The target is a bacterial helix-turn-helix transcriptional regulator, or possibly one domain of it. Its binding site is a largely helical, hydrophobic patch with polar residues and lysines around the rim.

Target sequence: MKKEILIKFGNRMRKERIRLRLSQEKLATRAGVHRTYIGMIERAEKNITLENIQKICRALNLKIGDFFVDF

Starting 90-residue minibinder: EEEEEEVNEVILQIFALLAGAYAKAKKDPEEAERLFDKMYKMIKDKKIRPIFAMVFKTFLKDQDLSKKAKSVSADDPEELYDFIRKIFLQ

Computed backbone of the complex, before any changes:
């Protein structure tokens, strides 16, 4: 189901953000995106562009392959 | 609006397939083959194949395989699929 992939993405992003002890605002600043965007992604309310996938993974210090490995 | 959202969901699905297959190619070949089969179905679709090729290039660059990314082409579905398998099964 297509919404399932958004839920997986949001959950993994939240897990990694918390592991790094980052607020949503701090992650948004690192990634160069708006803080409301991070909140919406974690709640699976917004789809994610390729550019923002790259920005978010970089901000979390993760390769894209490692971010997606258990999906 | 729907088309852009559908493309972005497909991008996430492709990354999941690539990441899973890349990690499992040697240690869980049966699961890797199931993931390759799903990739093949997507690659055969003329509308999805260019998106798949784009995401595969991005994935390769992320894995420090930028030179191999230059060889990626969406023109022939069999060539794209065979190339993915060649890289992942090395």
């Amino acid at each position: 189901m297509k919404k399932e992939i958004l839920i997986k993405f949001g959950n993994r992003m939240r897990k990694e953000r918390i592991r790094l002890r980052l607020s949503q605002e701090k992650l948004a600043t690192r990634a160069g995106v708006h803080r409301t965007y991070i909140g919406m992604i974690e709640r699976a309310e917004k789809n994610i562009t390729l550019e923002n996938i790259q920005k978010i993974c970089r901000a979390l210090n993760l390769k894209i392959g490692d971010f997606f490995v258990d999906f | 609006e729907e088309e852009e959202e559908e493309v972005n969901e497909v991008i996430l699905q492709i990354f999941a397939l690539l990441a899973g297959a890349y990690a499992k190619a040697k240690k869980d070949p049966e699961e890797a083959e199931r993931l390759f089969d799903k990739m093949y179905k997507m690659i055969k679709d003329k509308k999805i194949r260019p998106i798949f090729a784009m995401v595969f290039k991005t994935f390769l660059k992320d894995q420090d395989l930028s030179k191999k990314a230059k060889s990626v082409s969406a023109d022939d579905p069999e060539e794209l699929y065979d190339f993915i398998r060649k890289i992942f099964l090395q």

All structures and binding outcomes here were computed, and none was measured. Initially, binder helix 1 laid I11, L12, F15, A16 and A19 across a surface that included target I5, F9, L50, I53, I64, F68 and F71. Helix 3 added M54, T58 and D62. Each variant was made from the template, meaning the best design so far.

With E5→R/E9→L/F15→R/D64→N, predicted affinity fell sharply, and no reliable complex emerged. Binder F15 had rested on target L50, I53, I64 and F68. Putting a charge among those nonpolar side chains was a likely cause, though the change was not tested alone.

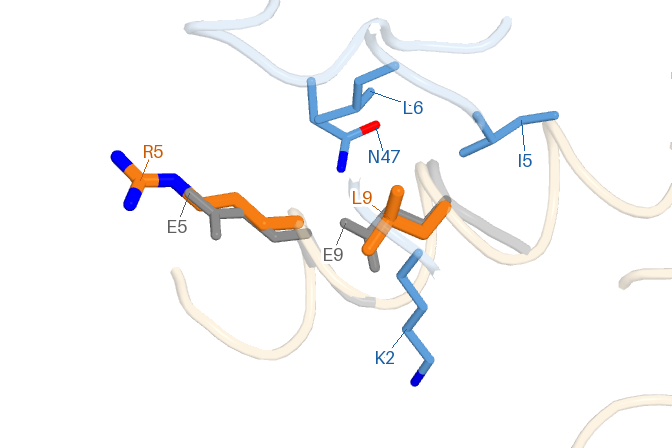
E9→L and E5→R are overlaid on the earlier design's pose near target K2, I5, L6 and N47, with old side chains gray, new ones orange and target residues blue. Only one of the repeated predictions is pictured each time, with dashes for its possible hydrogen bonds; only those that persist from model to model count as bonds in the text.

E5→D/Q63→E was predicted to bind better and became the template. Binder D5 kept the backbone hydrogen bond to target N47. Binder Q63 had only grazed target G65, whereas E63 formed a salt bridge with target K63, plausibly the source of the gain. Nearby, binder D64 gave up its own bridge to that lysine, D62 lost contacts with target K63 and G65, and binder F59 settled against the glycine.

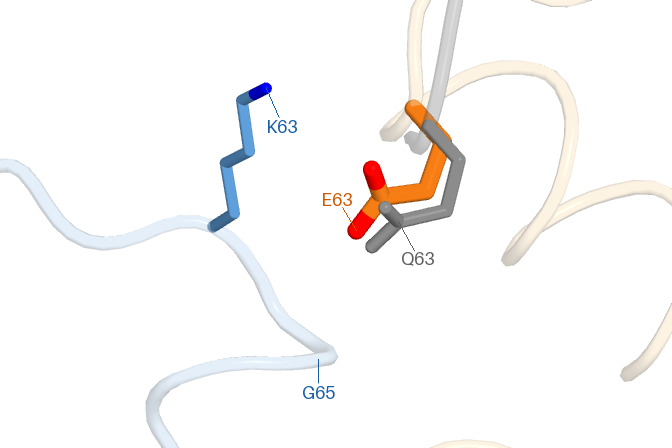
Q63→E is shown with target K63 and G65.

D5→Q/T58→S ranked worse. Binder position 5 again held its backbone hydrogen bond, but S58 traded threonine's packing against target L50 and Q54 for a hydrogen bond to Q54. The missing methyl group may have been worth more than the new polar contact.

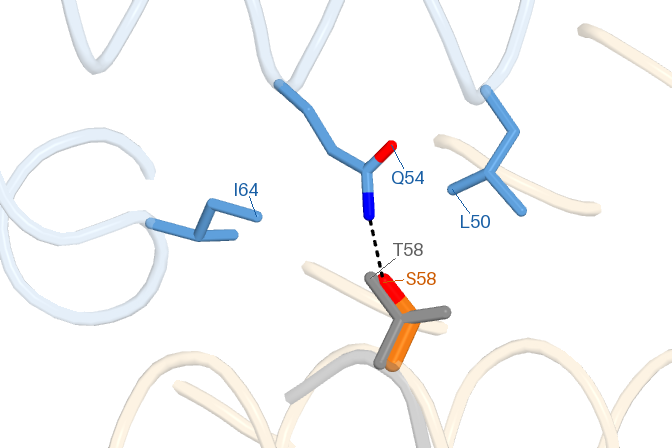
T58→S is shown beside target L50, Q54 and I64.

E9→D/F15→Q/A23→I/D62→H was computed to be strongly unfavorable, and the binder could not be placed with confidence. Glutamine probably substituted poorly for the F15 ring in its hydrophobic surroundings. Histidine may also have disrupted the hydrogen bond from binder D62 to the backbone of target I64.

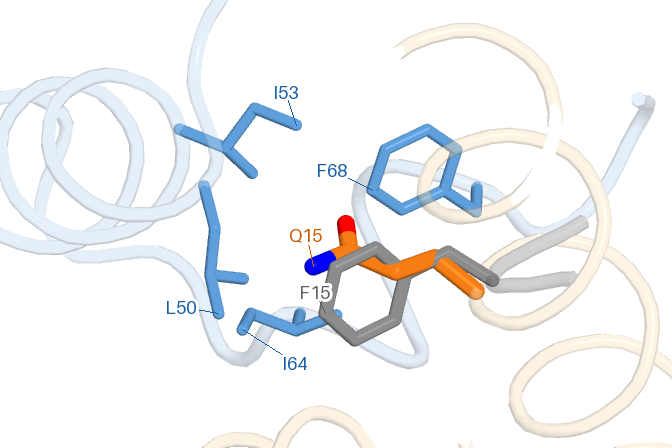
F15→Q appears among target L50, I53, I64 and F68.

D5→N/E9→R/A16→I/M54→I left predicted affinity about level, so the template stayed. Binder I16 reached beyond target F71 to I5 and F68. However, binder R9 lost the template's salt bridge to target K3 and lay near the like charge of K2, while binder I54 only brushed target L50. Gains and losses may have cancelled.

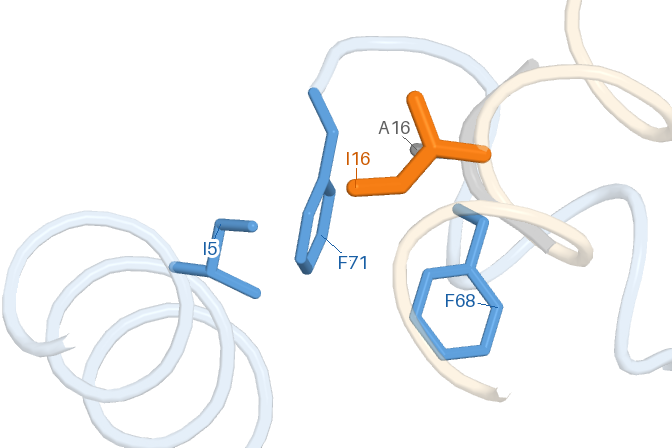
A16→I is drawn with target I5, F68 and F71.

The predicted effect of E9→K/Q13→R was negative. Binder position 13 remained marginal to target I5, and reversing the charge at position 9 removed the bridge to target K3. Added positive charge probably suited this lysine-rich end of the target poorly, although arginine at position 9 had been tolerated alongside other changes.

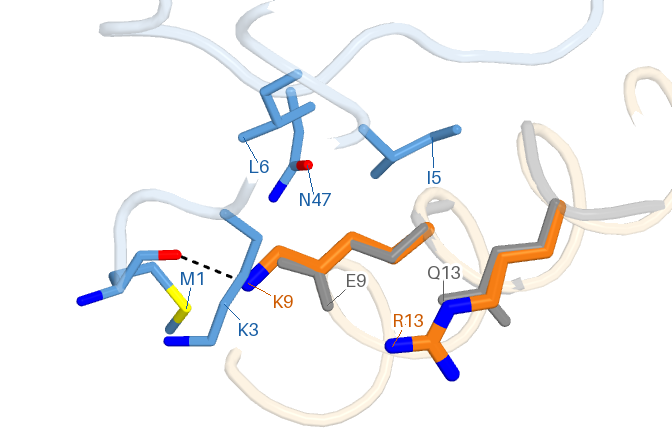
E9→K and Q13→R are shown near target M1, K3, I5, L6 and N47.

L12→W/A19→V ranked far worse and gave no dependable binding mode. Binder L12 had nestled among target I5, F9, I53 and F68, and binder A19 had lain against target G65 and F68. Both replacements were larger, so crowding at either site could explain the result.

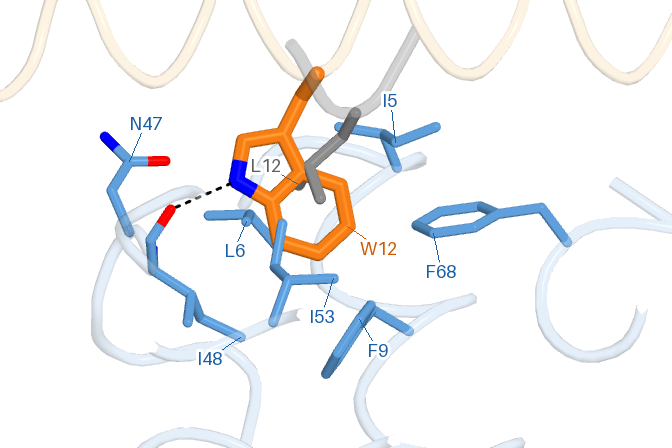
L12→W appears with target residues including I5, F9, I53 and F68.

F59→Y/K86→R was computed to be roughly neutral and was not kept. The tyrosine made only glancing contact with target G65, where phenylalanine had packed, and binder D64 regained its bridge to target K63. Binder position 86 had no lasting target contact with either side chain.

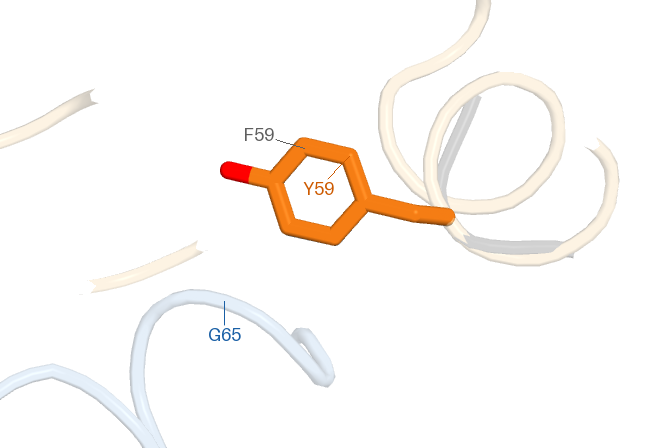
F59→Y is shown next to target G65.

E9→D/A16→E was predicted to bind worse. The contacts did not explain this: binder D9 kept the bridge to target K3 and added a hydrogen bond to N47, while binder E16 stayed against target F71 and paired with K8. One possibility is the cost of stripping water from a carboxylate beside the hydrophobic patch.

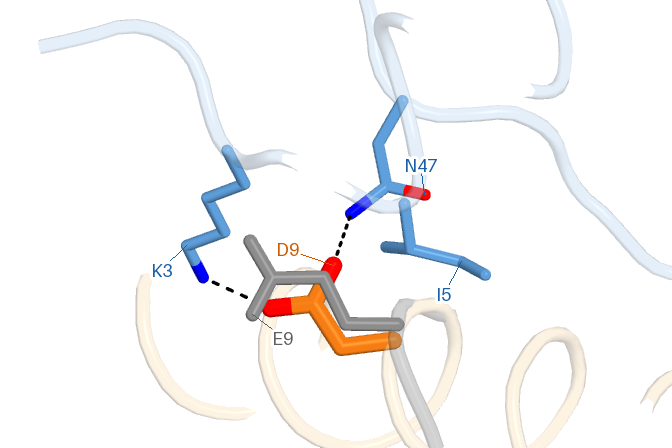
E9→D is drawn with target K3, I5 and N47.

For D5→Y/A16→F/A23→M/D62→L, predicted affinity fell steeply, and the modelled complex was unreliable. Leucine could not reproduce the side-chain hydrogen bonding of binder D62, and the larger residues on helix 1 may have crowded the interface. Their separate effects could not be told apart.

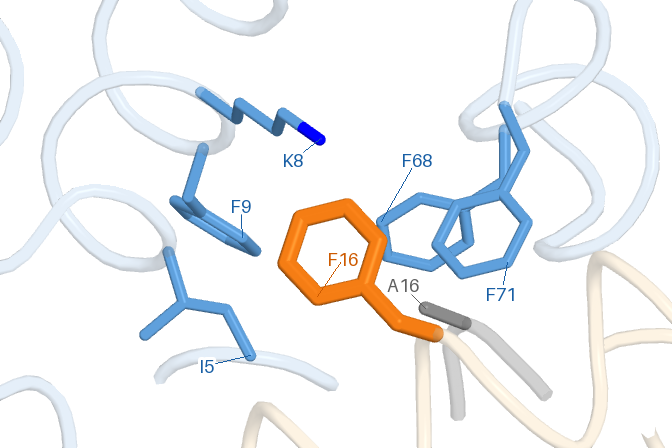
A16→F is shown with target I5, K8, F9, F68 and F71.

I11→L/F15→L/A16→M/F59→Y ranked much worse. Binder L11 and M16 retained target L50 and F71, respectively, but binder L15 no longer reached L50 as the ring had. Binder E63 also lost its salt bridge, and Y59 loosened from target G65. Hydrophobicity alone seemed insufficient without matching shape.

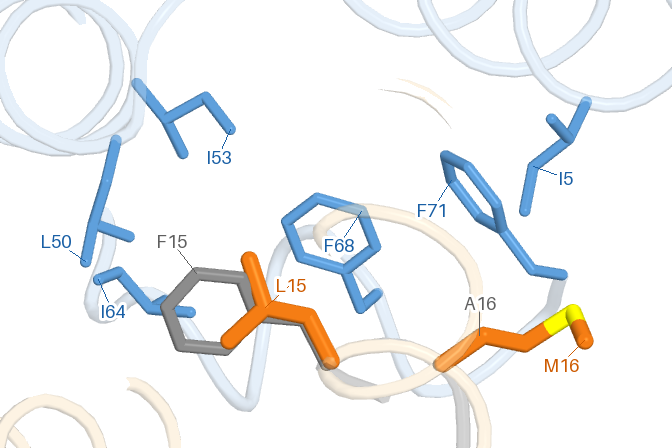
F15→L and A16→M appear with target I5, L50, I53, I64, F68 and F71.

I11→F/L12→F/A16→E/E63→L had a large negative predicted effect. Binder F12 kept leucine's partners and added target L6 and I48, yet binder D5 lost its hydrogen bond to target N47. Binder L63 could not pair with target K63, which bridged to binder D64 instead. The added rings may have shifted helix 1, so wider contact need not mean a better fit.

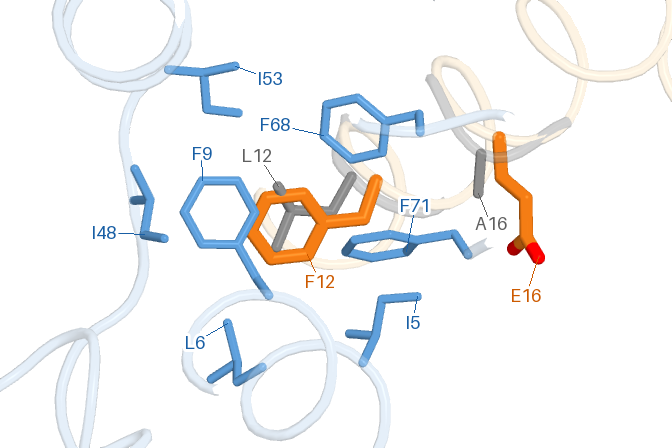
L12→F and A16→E are drawn with target residues including L6, F9, I48, F68 and F71.

E9→D/F15→L/D62→N/E63→K was computed to be unfavorable. Binder D9 preserved the bridge to target K3, and binder N62 the hydrogen bond to the target I64 backbone. The likelier costs were at binder L15, again short of target L50, and binder K63, which ceded the bridge with target K63 to binder D64.

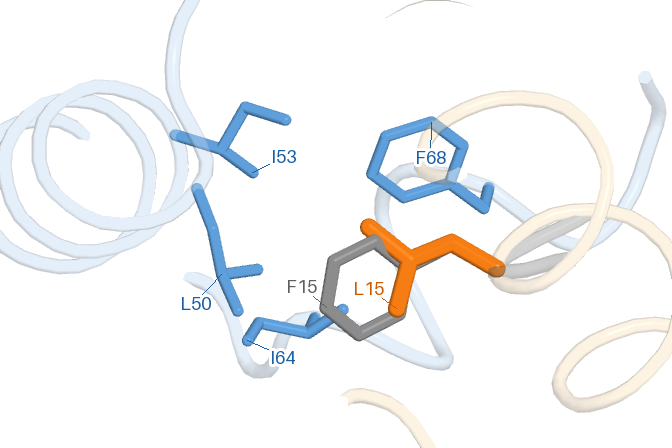
F15→L is shown among target L50, I53, I64 and F68.

L12→H/F15→I/A16→R/D62→N was predicted to bind far worse, with no trustworthy placement of the binder. Polar or charged groups replaced binder L12 and A16, which had faced nonpolar target residues, and the F15 ring was gone. Together these changes probably dismantled the hydrophobic center of the interface.

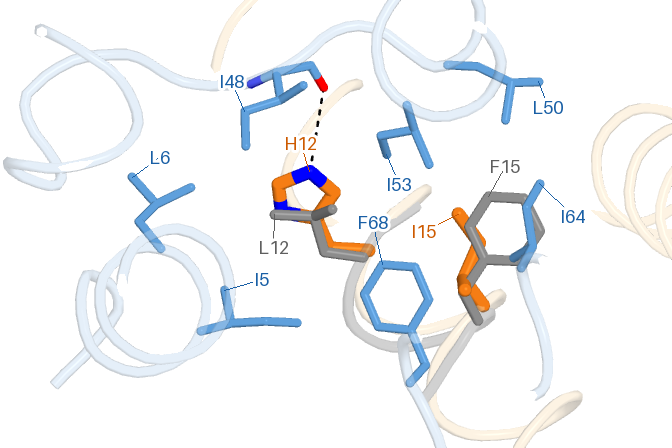
L12→H and F15→I appear with target residues including I5, L50, I53, I64 and F68.

Predicted affinity fell heavily with T58→W/D62→W, and the binding geometry became uncertain. Binder T58 had fitted against target L50 and Q54, and binder D62 had bonded to the backbone of target I64. Such a close approach probably left too little room for two indole rings.

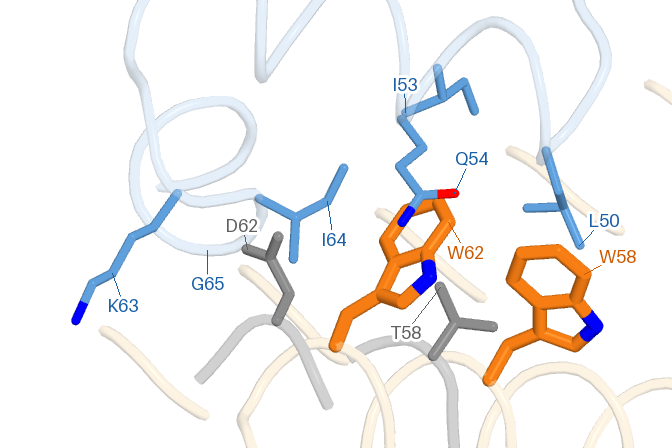
T58→W and D62→W are shown with target L50, I53, Q54, K63, I64 and G65.

With E2→S/E4→Q/T58→V/D82→K, predicted affinity rose, and the variant became the template. Binder V58 kept threonine's packing against target L50 and Q54, with a methyl replacing the hydroxyl, and binder E9 gained a hydrogen bond to target N47. A preference for a compact nonpolar residue at position 58 would fit the serine and tryptophan results too. Still, the other changes made the binder less negative and may have contributed despite making no persistent target contact.

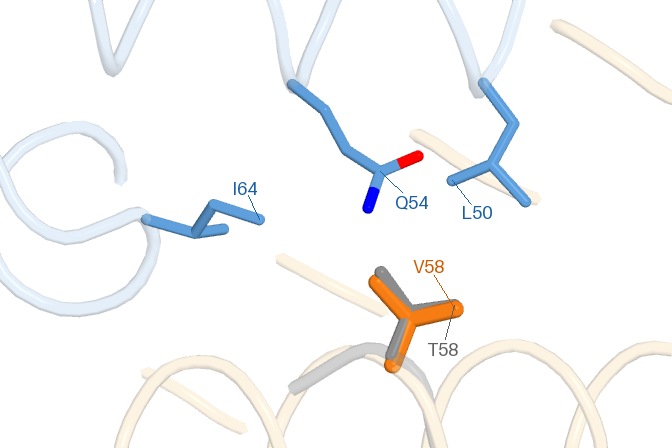
T58→V is drawn beside target L50, Q54 and I64.

The best design overall carried E2→S/E4→Q/E5→D/T58→V/Q63→E/D82→K. It ranked better than the start and had a confidently predicted interface.

Final sequence: ESEQDEVNEVILQIFALLAGAYAKAKKDPEEAERLFDKMYKMIKDKKIRPIFAMVFKVFLKDEDLSKKAKSVSADDPEELYKFIRKIFLQ

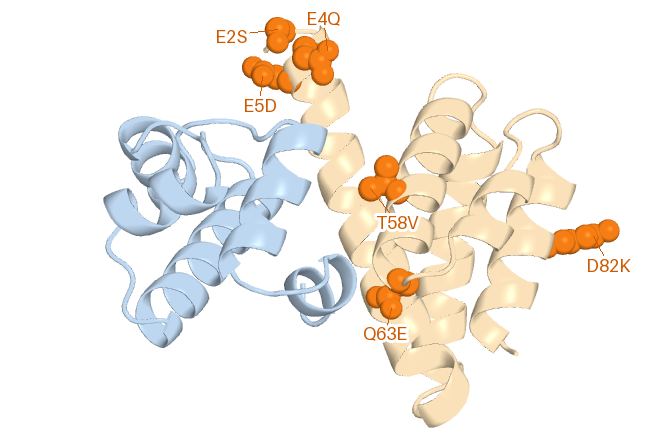
The final complex is shown with the target pale blue, the binder pale orange and side chains that differ from the start as orange spheres.

The predictions favored a closely fitted hydrophobic center, although no change was tested singly. On binder helix 1, that meant leucine at 12 and phenylalanine at 15, flanked by I11 and small residues at 16 and 19, with isoleucine apparently tolerated at 16. On helix 3, they favored M54 and a compact, branched residue at 58 against target L50. At the rim, the preferred pairings were binder D5 and E9 with target N47, binder D62 with the target I64 backbone, and binder E63 with target K63. Variants generally ranked worse when they put polar or charged groups at binder 12, 15 or 16, shrank F15, added large aromatics at 12, 58 or 62, or turned positive charge toward the target's lysines.